# Nanobody design against the alphaproteobacterial HicA toxin

Target, the HicA toxin of a toxin-antitoxin system: MDHRHRKVLHALFAHPVSGNINFTSVQHMLTELGADIDNRSGARIGVTLKGHTVVFHHAHKTLPVEEVLQVKKFLTDSGIDPADYPV

Starting nanobody, numbered sequentially along the chain: QVQLVESGGGLVQAGGSLRLSCAASGSLSNLYEMGWYRQAPGKQRELVAVILASGGTIYADSVEGRSTISSDNAKNTVYLQLSSLKPEDTAVYYCNALLRVPGNPDRFRDYWGQGTQVTVSS

Backbone model:
């Protein structure tokens, strides 16, 4: 995985939760992980990886904190561990 | 099956306020989120605000600081309070409910209301 996207992955798992993660960078990182991206109506983004699906919203330039938590859980449920993608 | 009925739209002067209501009926046990969207003539439908099943809220940039989405779970009703209204807020406002499909949590189903008109005059 591209070093830029490894940094995005680690930012999603940061403590405390970051409110400064660029939305399109998250989308590109998910695509590099092999996720299927489905653009839905009303700014919705459906993401499927390894049989798991999350919906989040392109409402801002950055990913809202509430959705960082949802994406983090989705990645964990999909078997993604940031330790496997060192920065 | 979910049914959504919006109310509270109307004509309001710039700088005014409105409270939109969305009453939901039917089976809501798999609810993922509810939200408000709007569509102005000649434009695509756009997000206004979402309330997640967890209670978290998400706002579009255009209404952040001027809107509050909230829910009354006892009434299965979601509200959108709009304030400091501008002529650019003129649109049909739609309520939406997104549910996970029963027995298939990796699939989602949308339900939409018929919309309520908000018109902001200068």
């Amino acid at each position: 995985m591209d070093h830029r996207h490894r940094k995005v992955l680690h930012a999603l798992f940061a403590h405390p939760v970051s409110g400064n993660i660029n939305f399109t960078s998250v989308q590109h990182m998910l695509t590099e992980l092999g996720a299927d991206i489905d653009n839905r109506s009303g700014a919705r983004i459906g993401v499927t990886l390894k049989g798991h699906t999350v919906v989040f919203h392109h409402a801002h330039k950055t990913l809202p904190v509430e959705e960082v938590l949802q994406v983090k859980k989705f990645l964990t449920d999909s078997g993604i561990d940031p330790a496997d993608y060192p920065v | 099956q979910v049914q959504l009925v919006e109310s509270g739209g109307g004509l309001v002067q710039a700088g005014g306020s409105l409270r939109l209501s969305c009453a939901a009926s039917g089976s809501l046990s798999n609810l993922y989120e509810m939200g408000w969207y709007r569509q102005a003539p000649g434009k695509q439908r756009e997000l206004v605000a979402v309330i997640l099943a967890s209670g978290g809220t998400i706002y579009a940039d255009s209404v952040e600081g001027r809107s509050t989405i909230s829910s009354d779970n006892a009434k299965n009703t979601v509200y959108l309070q709009l304030s400091s209204l501008k002529p650019e807020d003129t649109a049909v406002y739609y309520c939406n409910a997104l549910l996970r499909v029963p027995g298939n949590p990796d699939r989602f189903r949308d339900y939409w209301g018929q919309g309520t008109q908000v018109t902001v005059s200068s």

Every structure and every effect on binding described here is a computer prediction, not a measurement.

## CDR2 and the surroundings of target Arg44

Round 1 makes the replacement p.Val50Leu in CDR2, where the valine rests against target His57. Introduced into the starting design, which serves as the reference, it produces a predicted loss in binding. Leucine touches the same histidine and reaches nothing new, so the contacts do not explain the loss. The reference keeps valine.

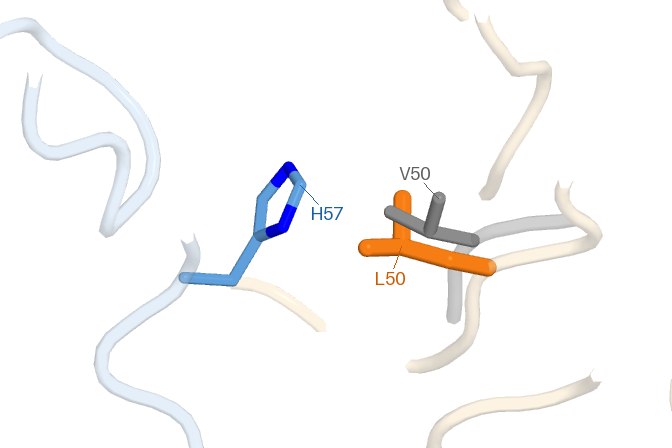
The p.Val50Leu site beside target His57, with the old side chain gray, the new one orange and target residues blue. Only one of the repeated predictions is pictured each time, with dashes for its possible hydrogen bonds; the text follows the consensus of the predictions, so the two can differ.

Round 2 combines p.Asn96Asp and p.Asp110Gly in CDR3. Both original residues engage target Arg44, the asparagine by a hydrogen bond and the aspartate by a salt bridge. Assuming the binder acquires both, the complex is expected to be far less stable, and they are discarded. No reliable binding mode emerges. Disturbing two partners of one arginine is a plausible cause, though the loss cannot be divided between them.

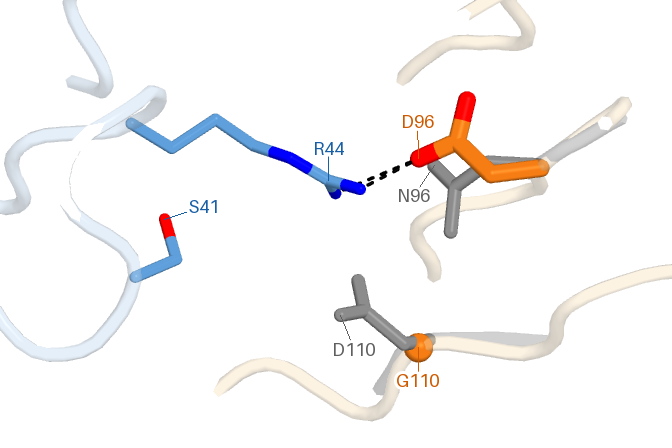
The p.Asn96Asp and p.Asp110Gly sites with target Ser41 and Arg44.

Round 3 tests p.Ser54Gly at a CDR2 position with no lasting target contact. The variant and the reference are predicted to bind about equally. Glycine makes no contact either, suggesting that this side chain matters little in the current design. Serine stays.

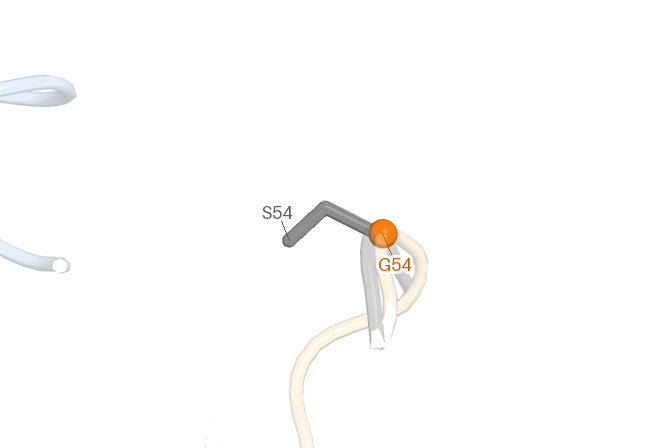
The p.Ser54Gly site, with no target residue near enough to be drawn.

Round 4 brings p.Ile58Asn to CDR2, where the isoleucine lies against target His57 and Glu67. When it is introduced, the modelled complex is much weaker, so isoleucine stays. The variant cannot be placed on the target with confidence. Although those target residues are polar, their ring face and carbon stem offer packing surfaces that a branched hydrocarbon probably covers better than an amide.

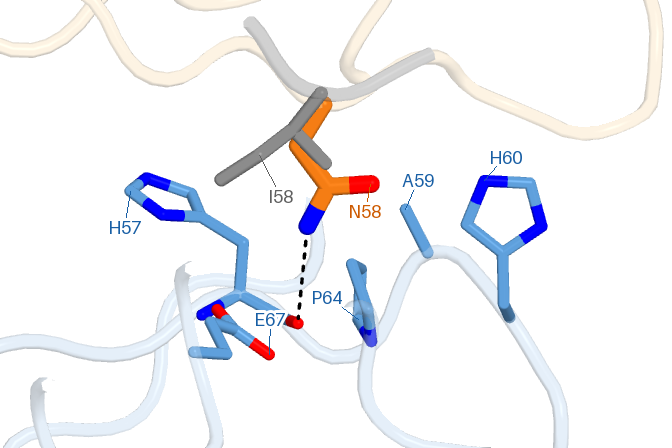
The p.Ile58Asn site among target His57, Ala59, His60, Pro64 and Glu67.

## Along the target strands at Thr53, Val55 and Arg44

Round 5 pairs p.Ala53Glu in CDR2 with p.Asp106Asn in CDR3. The alanine has no persistent contact, while the aspartate's backbone hydrogen-bonds to target Thr53. Predicted binding for the pair is about equal to that of the reference, and neither is kept. Binder Glu53 finds no partner. Asn106 hydrogen-bonds to the backbone of target Gly51 and Thr53 and also engages the threonine side chain, while binder Asp110 gains a salt bridge to target Arg40. Added polar contacts need not pay, perhaps because they replace bonds to water.

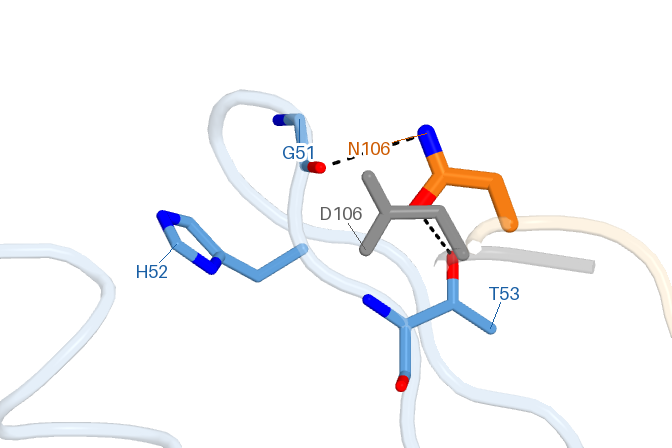
The p.Asp106Asn site with target Gly51, His52 and Thr53.

Round 6 applies p.Asp110Phe alone, at the CDR3 aspartate that pairs with target Arg44. This variant is predicted to bind far less tightly than the reference and is dropped. It has no dependable docked arrangement. An aromatic ring can lie against arginine but cannot balance its charge, and together with round 2, this suggests that position 110 needs its carboxylate.

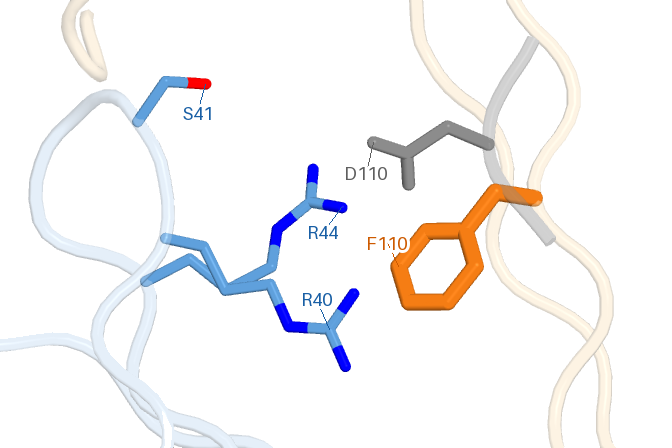
The p.Asp110Phe site near target Arg40, Ser41 and Arg44.

Round 7 turns to CDR1 with p.Tyr32Lys. The tyrosine covers target Val55 and hydrogen-bonds to its backbone. Introduced into the reference, the replacement produces a large predicted loss in binding, and tyrosine remains. The model settles on no convincing complex. A flexible, charged lysine is probably a poor substitute for a ring that both shields the valine and holds a hydroxyl in place.

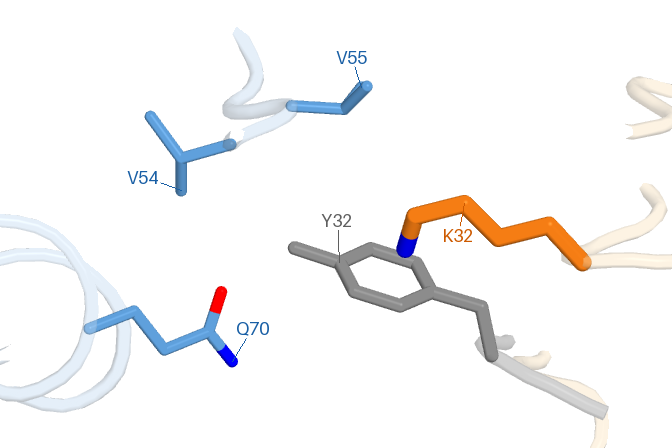
The p.Tyr32Lys site beside target Val54, Val55 and Gln70.

Round 8 tries p.Asp106Ser, again where the CDR3 backbone bonds to target Thr53. With this replacement, the complex is expected to be more stable, and the variant becomes the reference. Serine preserves that bond and fits against target Gly51. Its neighbor, binder Pro105, now rests on target His52 and forms a main-chain hydrogen bond with Thr53. The smaller side chain may let the loop settle along the strand, which would also fit the lack of gain from the asparagine-containing pair.

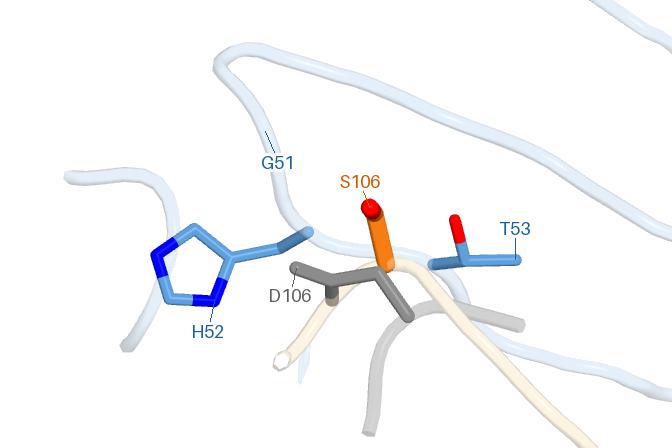
The p.Asp106Ser site with target Gly51, His52 and Thr53.

## The face formed by target Arg44, Val55 and His57

Round 9 combines p.Glu33Asp in CDR1 with p.Asn96Ser in CDR3. The glutamate forms a salt bridge with target Arg44 and a hydrogen bond with His57, and the asparagine also bonds to Arg44. Of the variant and the reference, the variant is predicted to bind more weakly, so it is set aside. Both shorter residues keep those interactions, and binder Asp110 adds contacts with target Arg40 and Ser41. However, framework Tyr37 loses its hydrogen bond to Arg44. The geometry around the arginine may have suffered, through either replacement or both.

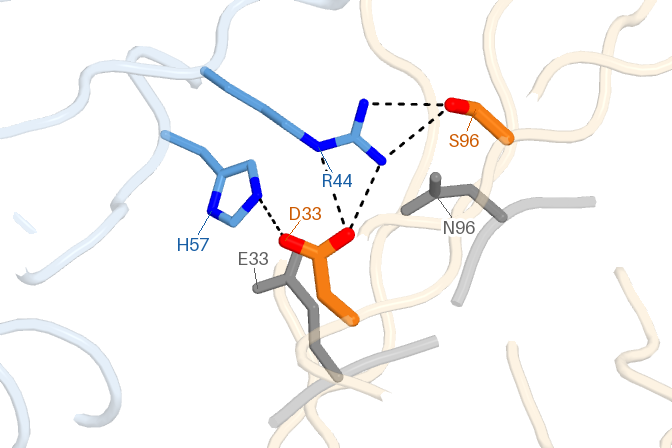
The p.Glu33Asp and p.Asn96Ser sites with target Arg44 and His57.

Round 10 makes p.Glu33Phe, at the same glutamate that links target Arg44 and His57. When it is introduced, the modelled complex is tighter, and this design becomes the reference. The ring lies across target Arg44, Val55 and His57. Binder Tyr37 gains packing against Arg44 and a hydrogen bond to His57, and binder Ile58 reaches target Pro64. Covering this broad patch appears to be worth more than the lost salt bridge, perhaps because binder Asp110 already offers the arginine a countercharge.

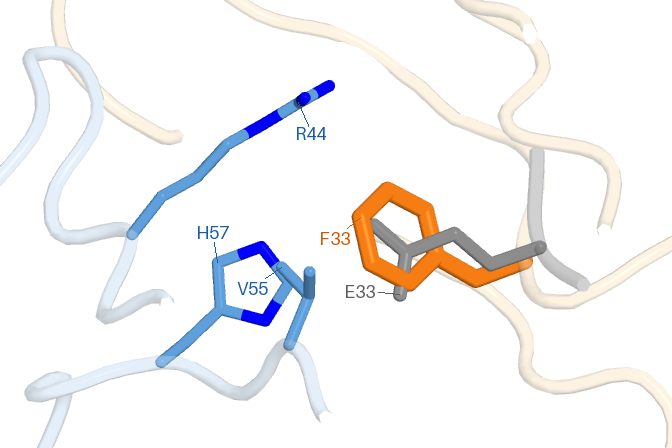
The p.Glu33Phe site facing target Arg44, Val55 and His57.

Round 11 tests p.Phe108Asn in CDR3, where the ring covers target Thr53 and Val55. Predicted binding is far worse than that of the reference, which keeps phenylalanine. Asparagine only grazes those residues. A few contacts appear elsewhere, but binder Tyr37 no longer packs against target Gly42 and Arg44, and framework Arg45 loses a main-chain bond to Gly42. Removing the nonpolar cover seems to shift the binder's seating well beyond the replaced residue.

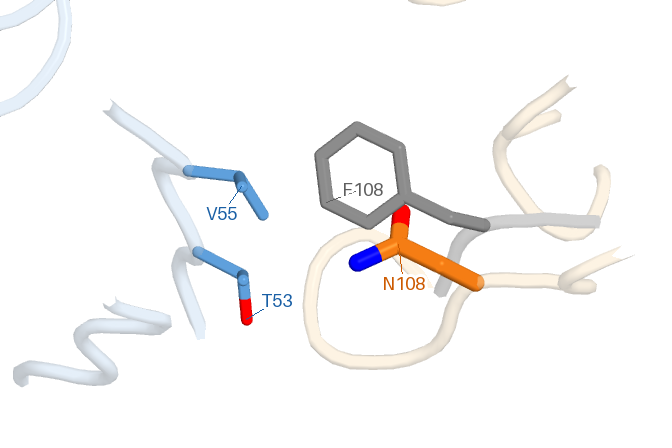
The p.Phe108Asn site over target Thr53 and Val55.

## CDR2 at the target helix and the neighboring strand contacts

Round 12 pairs p.Leu52Tyr with p.Thr57Pro, both in CDR2. The leucine touches Glu66 in the target helix, and the threonine has no regular partner. This variant is predicted to bind more tightly than the reference and takes its place. Tyr52 extends along target Glu66, Glu67 and Gln70, with hydrogen bonds to Glu67 and the backbone of Val55. Binder Pro57 only brushes Glu66, while binder Ser54 now bonds to target Gln70. The tyrosine may tie helix and strand together, and proline may stiffen the loop, but their contributions are not separated.

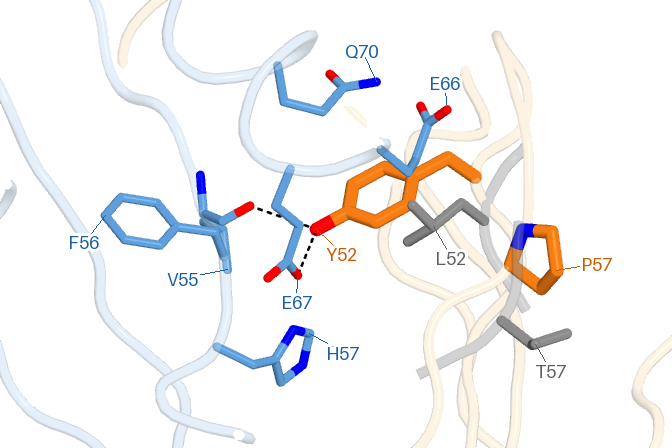
The p.Leu52Tyr and p.Thr57Pro sites with target Val55, Phe56, His57, Glu66, Glu67 and Gln70.

Round 13 combines p.Asn96His and p.Pro105Lys in CDR3. The asparagine bonds to target Arg44, and the proline meets target His52 and the Thr53 backbone. Introduced into the reference, the pair produces a large predicted loss in binding and is rejected. Lys105 retains the proline's contacts, but His96 hardly reaches Arg44. Binder Phe33 also loses its packing on that arginine, and Tyr37 its hydrogen bond. This points toward position 96, although losing proline's rigidity could contribute.

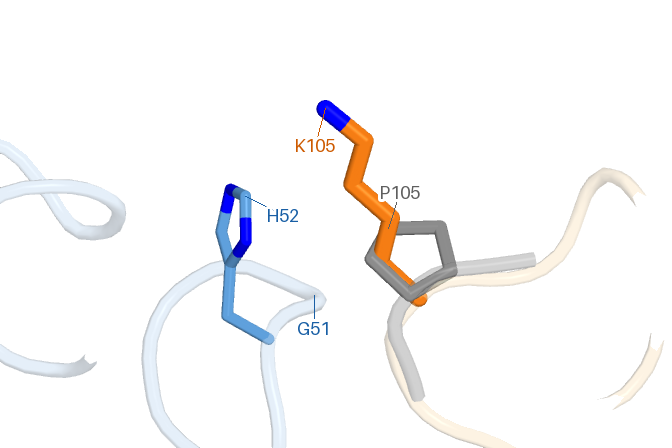
The p.Pro105Lys site beside target Gly51 and His52.

Round 14 makes p.Leu98Asn at a CDR3 residue that sits against target Val55. Assuming the binder acquires it, the complex is expected to be much less stable, so leucine is retained. Asparagine leaves the valine and makes only glancing contact with target Arg44. Some contacts form near target His57 and Ala59, but those of binder Tyr37 and Arg45 with target Gly42 disappear. As at position 108, a polar amide seems ill suited to covering Val55.

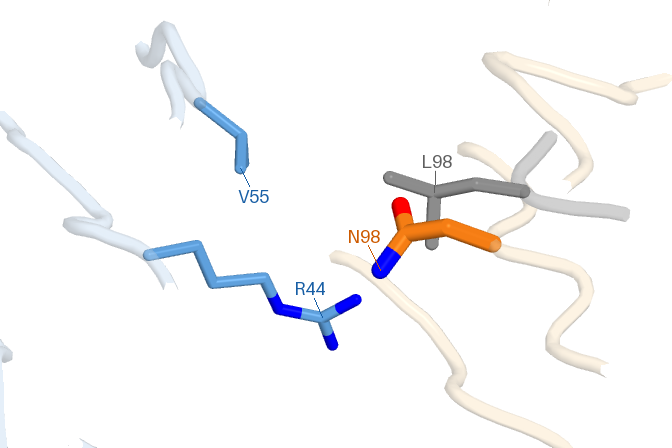
The p.Leu98Asn site near target Arg44 and Val55.

Round 15 joins p.Tyr52Leu and p.Ile58Phe in CDR2. The tyrosine spans the target helix and the Val55 backbone, while the isoleucine contacts target His57, Pro64 and Glu67. Set against the reference, the variant is predicted to bind far more weakly and is not kept. Leu52 touches target Glu66 and Gln70 but cannot make the tyrosine's hydrogen bonds. Phe58 keeps His57 and Glu67 but misses Pro64, and binder Ser54 loses its bond to Gln70. Either replacement could account for the loss.

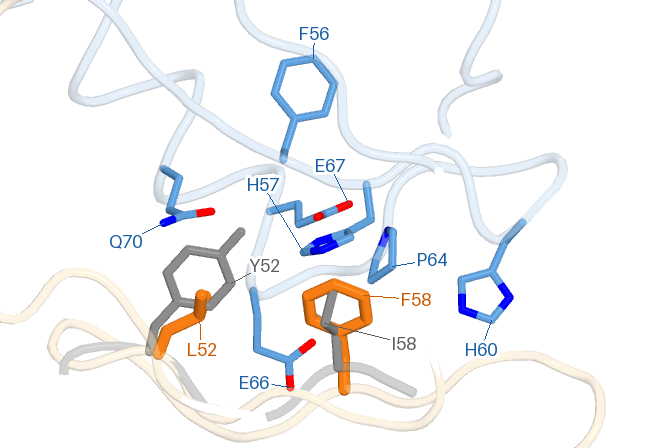
The p.Tyr52Leu and p.Ile58Phe sites with target His57, Pro64, Glu66, Glu67 and Gln70.

Round 16 tests p.Asn96Glu alone, at the CDR3 asparagine bonded to target Arg44. When it is introduced, the modelled complex is much weaker, and asparagine stays. Glutamate does form a salt bridge with Arg44, but binder Phe33 stops packing on the arginine, and binder Tyr37 loses both its bond to Arg44 and its contact with target Gly42. The new pairing probably comes at the cost of a closely fitted arrangement. Every variant that alters position 96, even to the small serine, has fared worse.

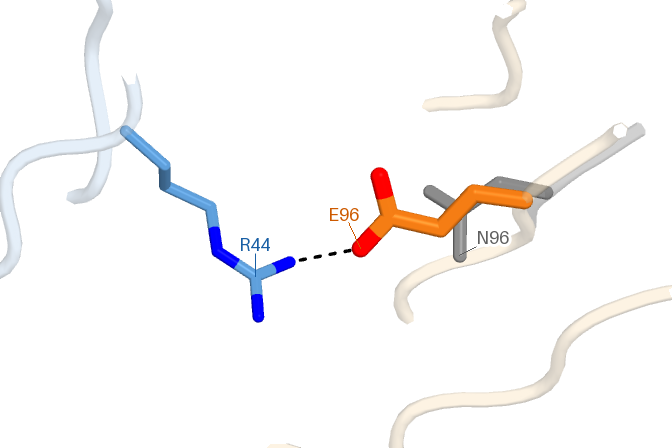
The p.Asn96Glu site beside target Arg44.

Round 17 pairs p.Tyr52Leu in CDR2 with p.Ser106Asn in CDR3. The tyrosine bonds to target Glu67 and the Val55 backbone, and the serine's backbone bonds to target Thr53. Predicted binding is far worse than for the reference, and both are discarded. Leu52 again keeps only its packing on target Glu66 and Gln70, and binder Ile58 loses target His57. Asn106 touches target Gly51 and bonds to Thr53 and the His52 backbone. Two large losses sharing p.Tyr52Leu suggest that the tyrosine matters, though neither isolates it.

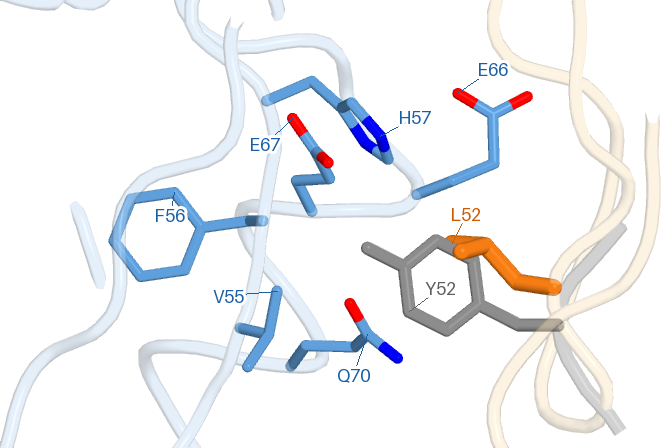
The p.Tyr52Leu site with target Val55, Phe56, His57, Glu66, Glu67 and Gln70.

Round 18 makes p.Gly56Leu in CDR2, where the glycine backbone hydrogen-bonds to target Glu66. This variant is predicted to bind about as tightly as the reference, which keeps glycine. Leucine packs against Glu66 in place of that bond, while binder Tyr52 and Ser54 lose their bonds to the target's Val55 backbone and Gln70, respectively. The new packing and the lost bonds may roughly cancel.

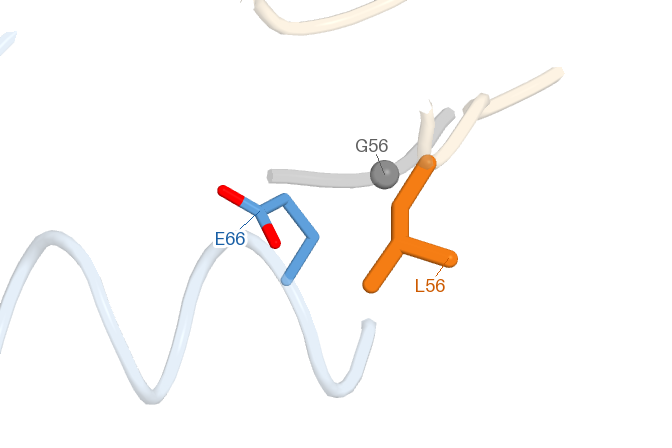
The p.Gly56Leu site next to target Glu66.

Round 19 applies p.Phe33Glu, restoring the starting CDR1 residue where the ring covers target Arg44, Val55 and His57. Introduced into the reference, it produces a large predicted loss in binding, and phenylalanine stays. Glutamate bonds to His57 without recovering its original salt bridge. Binder Tyr37 loses its hydrogen bonds to Arg44 and His57, and binder Arg45 its bond to target Gly42. A few contacts gained elsewhere evidently do not compensate, supporting the view that the ring helps organize this patch.

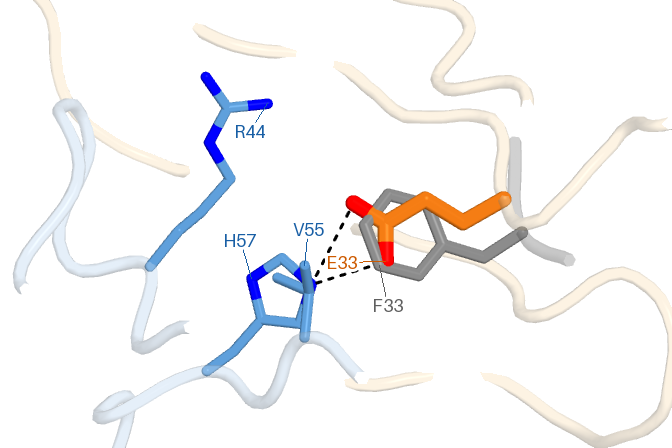
The p.Phe33Glu site facing target Arg44, Val55 and His57.

## The assembled interface

The best design is the reference established in round 12, carrying p.Glu33Phe, p.Leu52Tyr, p.Thr57Pro and p.Asp106Ser. It is predicted to bind far better than the starting nanobody, with a confidently modelled interface.

Its sequence: QVQLVESGGGLVQAGGSLRLSCAASGSLSNLYFMGWYRQAPGKQRELVAVIYASGGPIYADSVEGRSTISSDNAKNTVYLQLSSLKPEDTAVYYCNALLRVPGNPSRFRDYWGQGTQVTVSS

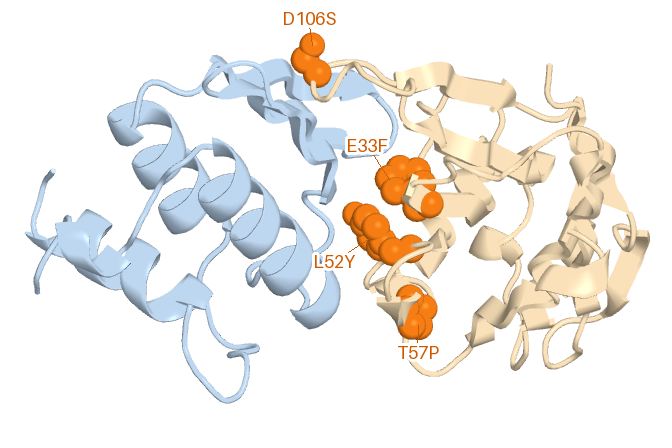
The whole final complex, with the target pale blue, the binder pale orange and the side chains that differ from the start as orange spheres.

The predictions favor aromatic and aliphatic cover over the target strands. Binder Tyr32, Phe33, Leu98 and Phe108 surround target Val55, with Phe33 also spanning Arg44 and His57. Target Arg44 is best served by a mixed set of partners: that ring, an acid at binder position 110, and neutral hydrogen bonds from Asn96 and Tyr37.

At the target helix, the favored CDR2 has tyrosine at 52, gained together with Pro57, to supply both packing and hydrogen bonds. Isoleucine at 58 fits among target His57, Pro64 and Glu67, and valine is preferred to leucine at 50. Along target Gly51 to Thr53, a small serine at binder position 106 appears to favor close backbone pairing by CDR3.

The predictions argue against charged or amide side chains at binder positions 32, 33, 58, 98 and 108, against removing the acid at 110, and against altering Asn96. An extra salt bridge or hydrogen bond is not expected to help if it disturbs the packing around target Arg44 and Val55.